# Mutating an antibody Fv against a Clp protease subunit

The target is the ATP-dependent Clp protease proteolytic subunit from Alphaproteobacteria.

Target sequence, possibly a single domain: MTLYMKLGGREAIMQAMPHLKARLEQDPCFDVSSFLPEFEHSDDLTEFLIFLAGGAPIYDGKPVSDLLAPICTCNSIYERFVDHLVAVIFNGAPAPGDEADLRDLMDRLRPHVLARKPVARARDYSIQPEAVCI

Starting heavy and light chains, each numbered sequentially: VH: EVQLLESGGGLVQPGGSLRLSCAASGFTLNTGETSWVRQAPGKGLEWVSAISGRSGKTYYADSVKGRFTISRDNSKNTLYLQMNSLRAEDTAVYYCAKDSSETGVSQFWGQGTLVTVSS VL: DIVMTQSPDSLAVSLGERATINCKSSQSLFSRAVAYNLLAWYQQKPGQPPKLLIYWADTRLSGVPDRFSGSGSGTDFTLTISSLQAEDVAVYYCQQSLTDVSTFGQGTKVEIK

The two are predicted to dock like this:
């Protein structure tokens, strides 16, 4: 049984996306103003999660680095994003094995998301972005 | 600093069993993938088995499936390889390898432990 | 399992000359999800564990000399040593990490001519 089926399929993942947006909007560690319109109207993150969970054989949307690198600028922000994703995807009640599966999948993506702009990455941060996030 | 130290290698007869250990320091094994890779004398690298960091899902090469079992004890930060029904072709140096979060591939390696299967 | 085939098995190159190692996979290693080819190159000297050189087909690990470069896509990949040095004498392996069951090529021995 795939993670996709355990999550309740396409409908469950689609229903989670507005809740994810709401959590990111309420979290001061995230600047959602620069990506909010694309996030609301883009199917790419939804389709990516469906593919990642085993619900589709092919993904032909934007690479996950293009979707997440503007949002997730360092390891601590990436982990915080994944915490929000886990909260909405499992509706606050994850089975321990299913949460671990999703976190393993996101761990595989982490280097590809955080590798963007290797020369200018430190200069693109505010002076202390981790200091803003507690 | 990240360190991996294999132990438990030695001489064993065909059909015998052996358990290898890999003690990790400088990081925890419960995130990212950790694997066993072996190298027979004078031969190339052969991926043997891996265990995922969080879920503990296990994967095996066809050549060892059903005979070898990878496992992890998070409280000891130690990876294991239980090898049963050993054959002469299992003779090799066995390396423990850890994926780095930066690369997503095996960046950190131990020095290896020799397993010799011989009558 | 994805079969990884290297060529040549052995290569002799004069100091300062270019060494070229090829790796072919039985299926594409391109991941559309991350837009990278999930192939790595390792160097192994006698009595030592393998050492990572290149990941994602063309990305050099920090601290690896600039003379090492990776290229290729899909099923065909190349490791190039632009100016061979004495310390580059080693066996080189490619590895795919696209699937959960990973596989190595058989290795290419590089020697000084």

All structures and binding effects here come from computational prediction, not laboratory measurement.

## Arginine in place of heavy Ser101

Heavy Ser101, in CDR-H3, only grazes target Pro111. Is arginine here harmful or helpful?

Neither, apparently: predicted binding is about the same, so the starting design remains the baseline. Arginine reaches target Arg110, where repulsion between like charges may cancel the benefit of added contact.

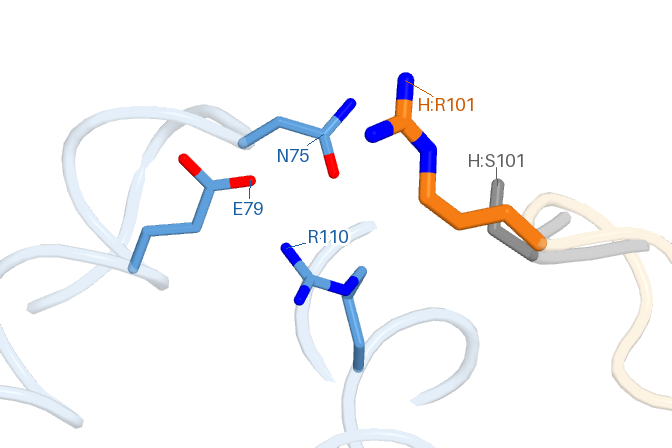
Heavy Ser101 (gray) becomes arginine (orange), with target Asn75, Glu79 and Arg110 in blue. Throughout, dashed lines are the polar contacts of just the one model drawn; a bond that most other predictions lack is treated as absent in the text.

## Valine in place of heavy Ser52

Heavy Ser52, in CDR-H2, hydrogen-bonds to target Asp104. In which direction does valine push binding?

Sharply downward in the prediction, and serine stays. The model cannot place this design reliably, so any explanation is tentative, but valine's branching next to the backbone may fit poorly here.

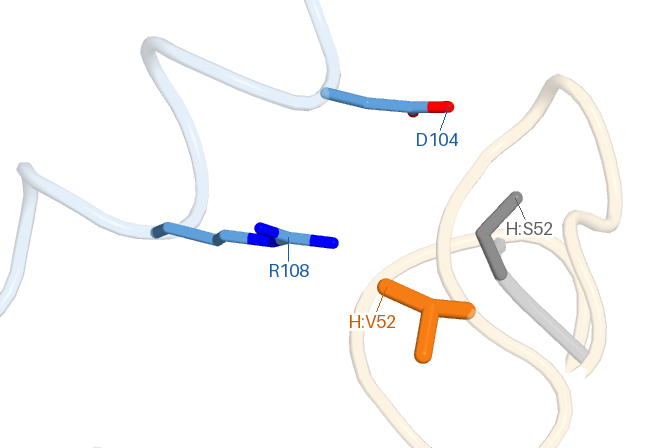
Valine replaces heavy Ser52, shown with target Asp104 and Arg108.

## Valine in place of light Ala33

Light Ala33, in CDR-L1, rests against target Phe48 and shares a backbone hydrogen bond with target Val64. True or false: valine strengthens binding.

False; predicted binding is essentially unchanged, and alanine stays. Valine trades target Phe48 for Phe51 and Val64, while heavy Tyr59 gains a hydrogen bond to target Arg108. The backbone bond survives and may matter more than the side chain.

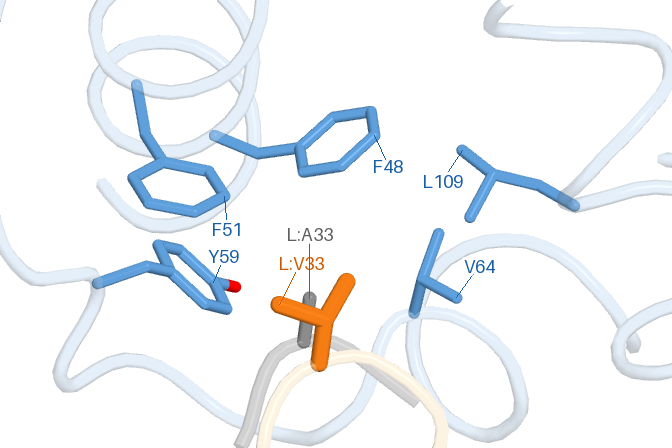
Valine replaces light Ala33, shown with target Phe48, Phe51 and Val64.

## Methionine in place of heavy Ser52

This mutation removes the hydroxyl that heavy Ser52 offers target Asp104. Does methionine loosen the antibody's hold?

No, the predicted hold becomes firmer, and this design is the new baseline. Methionine lies against target Asp104 and Arg108. Elsewhere, heavy Glu33 gains a salt bridge to target Arg108, and light Val34 a backbone hydrogen bond to target Arg116. A flexible, unbranched side chain probably settles along this helix in a way valine cannot.

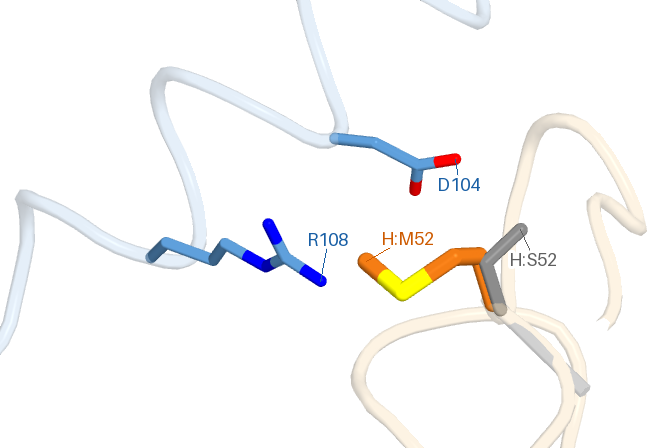
Methionine replaces heavy Ser52, shown with target Asp104 and Arg108.

## Aspartate in place of light Tyr36

Light Tyr36, in CDR-L1, leans on target His112. With aspartate, is binding increased, decreased or unchanged?

Increased, the model predicts, and aspartate joins heavy Met52 in the baseline. It still touches target His112, now hydrogen-bonds to it, and forms a salt bridge with target Arg116. These polar links seem to outweigh the loss of light Val34's bond to that arginine and of a contact between light Arg32 and target Asp60.

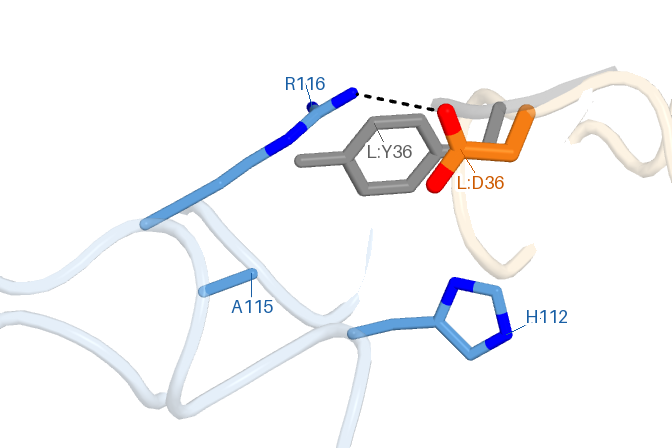
Aspartate replaces light Tyr36, shown with target His112, Ala115 and Arg116.

## Glycine in place of heavy Arg54

Heavy Arg54, in CDR-H2, forms salt bridges with target Glu79 and Asp107 and lies along Ala100, Arg103 and Asp104. Is glycine beneficial, detrimental or neutral?

Strongly detrimental to predicted binding, so arginine stays. Only the backbone hydrogen bond to target Asp104 remains. Losing both charge pairing and packing probably costs far more than is saved by easing repulsion from target Arg103 and Arg110.

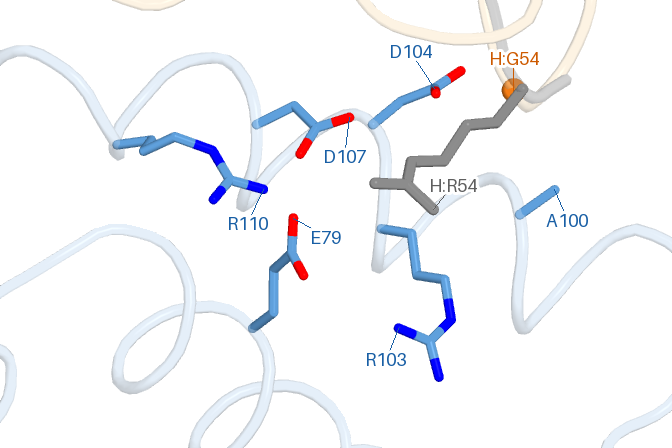
Glycine replaces heavy Arg54, shown with target Glu79, Asp104 and Asp107.

## Glycine in place of light Val34

Light Val34, in CDR-L1, sits against target His112. Does glycine help or harm?

It harms predicted binding and is dropped. Glycine's backbone hydrogen-bonds to target Ser65 and Arg116, and light Ala33 also bonds to that serine. But the histidine contact is gone, and a floppier loop may add to the cost.

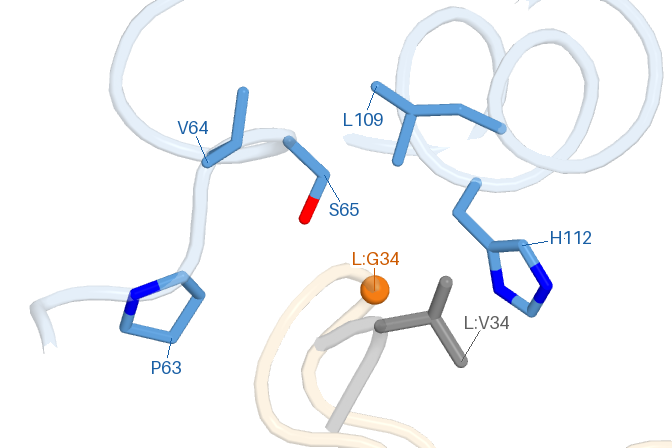
Glycine replaces light Val34, shown with target Ser65 and His112.

## Valine in place of heavy Thr103

Heavy Thr103, in CDR-H3, just brushes target Pro111. Which way does valine move binding?

Nowhere much; the prediction stays put, as does the baseline. Valine makes the same faint contact, and its threonine-like size and shape probably make it an easy substitute.

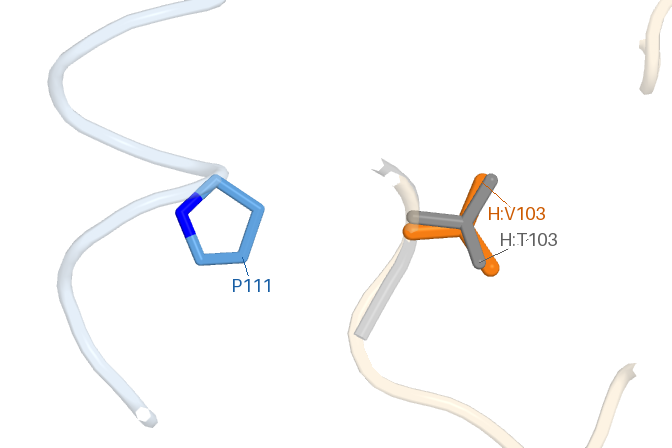
Valine replaces heavy Thr103, shown with target Pro111.

## Asparagine in place of light Val34

Light Val34 presents a nonpolar surface to target His112. True or false: polar asparagine improves binding.

False; computed binding weakens, and valine is kept. Asparagine retains the histidine contact and adds a backbone hydrogen bond to target Ser65, while light Arg32 meets target Asp60. These contacts do not explain the decline, though valine's nonpolar, branched shape may suit the loop better.

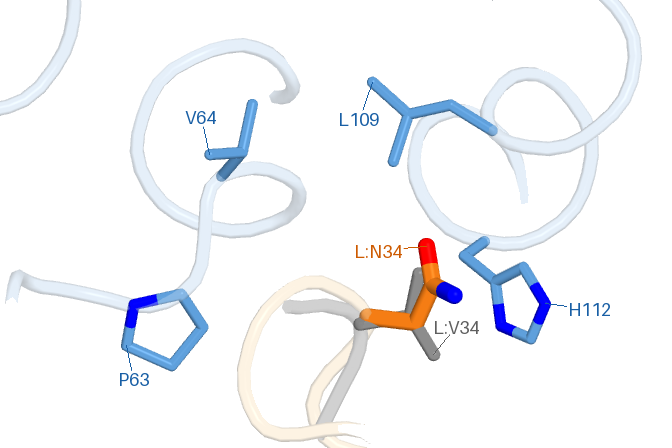
Asparagine replaces light Val34, shown with target Pro63, Val64 and His112.

## Glutamate in place of heavy Thr103

Heavy Thr103 has only marginal contact with target Pro111. Does a longer, negatively charged glutamate reduce the hold?

Yes, the modelled hold is reduced, so threonine stays. The proline contact remains slight, and light Val34 gains backbone hydrogen bonds to target Ser65 and Arg116. Nothing in those contacts accounts for the loss.

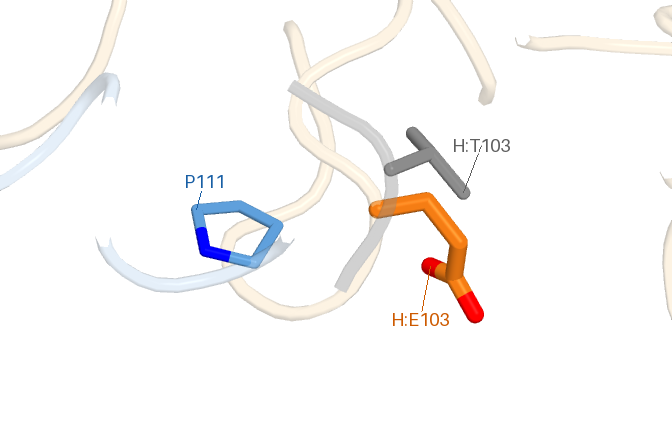
Glutamate replaces heavy Thr103, shown with target Pro111.

## Proline in place of heavy Ser55

Heavy Ser55, in CDR-H2, touches target Ala100 and hydrogen-bonds to target Asp104 through both backbone and side chain. Does proline leave binding increased, decreased or unchanged?

Greatly decreased, by prediction, and serine is retained. No trustworthy arrangement of the complex emerges. Proline has neither a hydroxyl nor a backbone NH, so it likely breaks the bonds to the aspartate and may distort the loop.

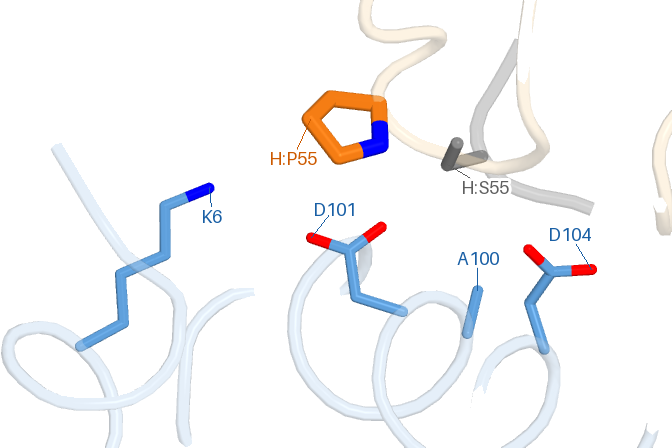
Proline replaces heavy Ser55, shown with target Ala100, Asp101 and Asp104.

## Lysine in place of heavy Arg54

Heavy Arg54 pairs its charge with target Glu79 and Asp107. Which word fits lysine: beneficial, detrimental or neutral?

Neutral, the model says, so the baseline keeps arginine. Lysine loses the bridge to target Glu79 but preserves the one to Asp107, along with the helix packing and backbone bond. Light Val34 also picks up contact with target Val64. A long, positive side chain appears sufficient.

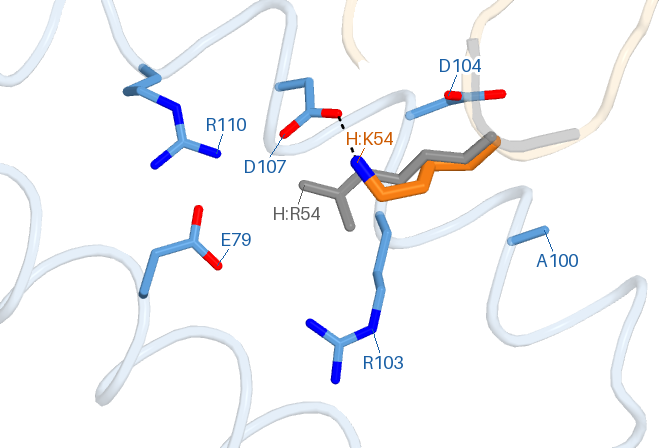
Lysine replaces heavy Arg54, shown with target Glu79, Asp104 and Asp107.

## Methionine in place of light Ala33

Light Ala33 meets target Phe48 and bonds to the backbone of target Val64. Is the larger methionine harmful or helpful?

Apparently neither for predicted binding, and it is not carried forward. Methionine keeps the backbone bond and spreads across target Phe48, Phe51, Tyr59, Val64 and Leu109. The cost of immobilizing a flexible side chain may offset that extra hydrophobic contact.

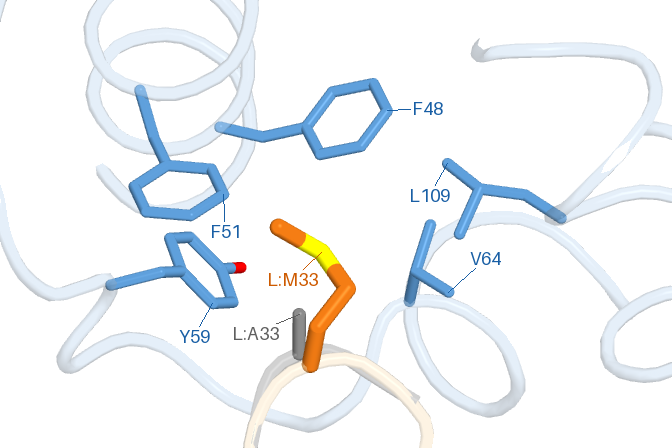
Methionine replaces light Ala33, shown with target Phe48, Phe51, Tyr59, Val64 and Leu109.

## Tryptophan in place of heavy Thr103

Heavy Thr103 skims target Pro111. In which direction does tryptophan push binding?

Steeply downward in the model, so threonine remains. Tryptophan hardly engages the proline either, and light Arg32 gains contact with target Asp60. The contacts offer no clear cause, but the valine and glutamate results suggest that this position prefers compact residues.

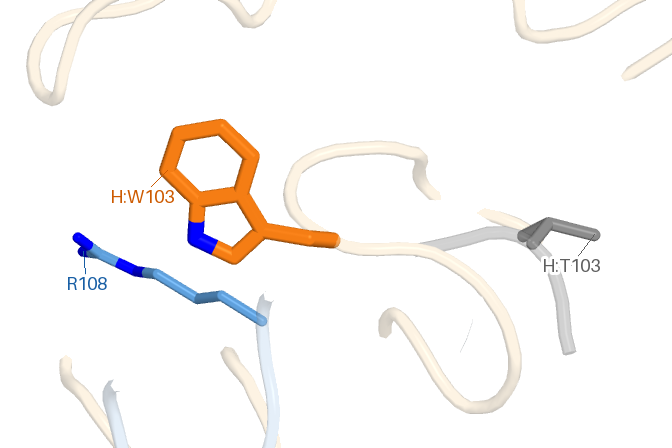
Tryptophan replaces heavy Thr103, shown with target Arg108 and the old binder overlaid on the new pose.

## Arginine in place of light Leu38

Light Leu38, in CDR-L1, makes glancing contact with target His112. True or false: arginine strengthens binding.

False; predicted binding gets weaker, and leucine stays. Arginine hydrogen-bonds to the histidine, and light Arg32 to the backbone of target Tyr59. Those bonds may not repay the cost of drawing a charge out of water near an already basic stretch of the target.

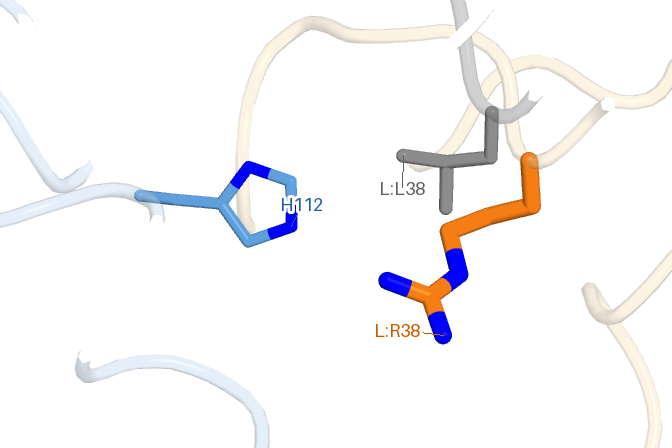
Arginine replaces light Leu38, shown with target His112.

## What this target wants from a binder

The best design carries methionine in place of heavy Ser52 and aspartate in place of light Tyr36. It is predicted to bind far better than the start, with moderate confidence in the modelled interface.

Final sequences: VH: EVQLLESGGGLVQPGGSLRLSCAASGFTLNTGETSWVRQAPGKGLEWVSAIMGRSGKTYYADSVKGRFTISRDNSKNTLYLQMNSLRAEDTAVYYCAKDSSETGVSQFWGQGTLVTVSS VL: DIVMTQSPDSLAVSLGERATINCKSSQSLFSRAVADNLLAWYQQKPGQPPKLLIYWADTRLSGVPDRFSGSGSGTDFTLTISSLQAEDVAVYYCQQSLTDVSTFGQGTKVEIK

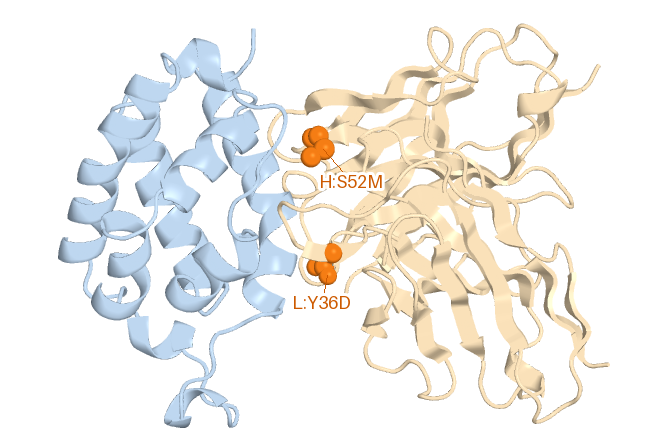
The final complex, with the target pale blue, the binder pale orange and the mutated side chains as orange spheres.

In CDR-H2, the predictions favor matching the acidic side of a target helix. That means a long, positive residue at heavy 54 for target Asp107, serine at heavy 55 for target Asp104, and flexible methionine at heavy 52 against target Asp104 and Arg108.

In CDR-L1, they favor aspartate at light 36 for target His112 and Arg116, with valine at light 34. Light 33 accepts alanine, valine or methionine, each keeping the backbone bond to target Val64. Other modelled contacts, untested by mutation, join heavy Lys57 to target Asp101, light Asp100 to target Arg108, and light Trp56 to target Pro111, His112 and Ala115.

The predictions argue against valine at heavy 52, glycine at heavy 54, proline at heavy 55, glutamate or tryptophan at heavy 103, glycine or asparagine at light 34, and arginine at light 38, even where those mutations add hydrogen bonds.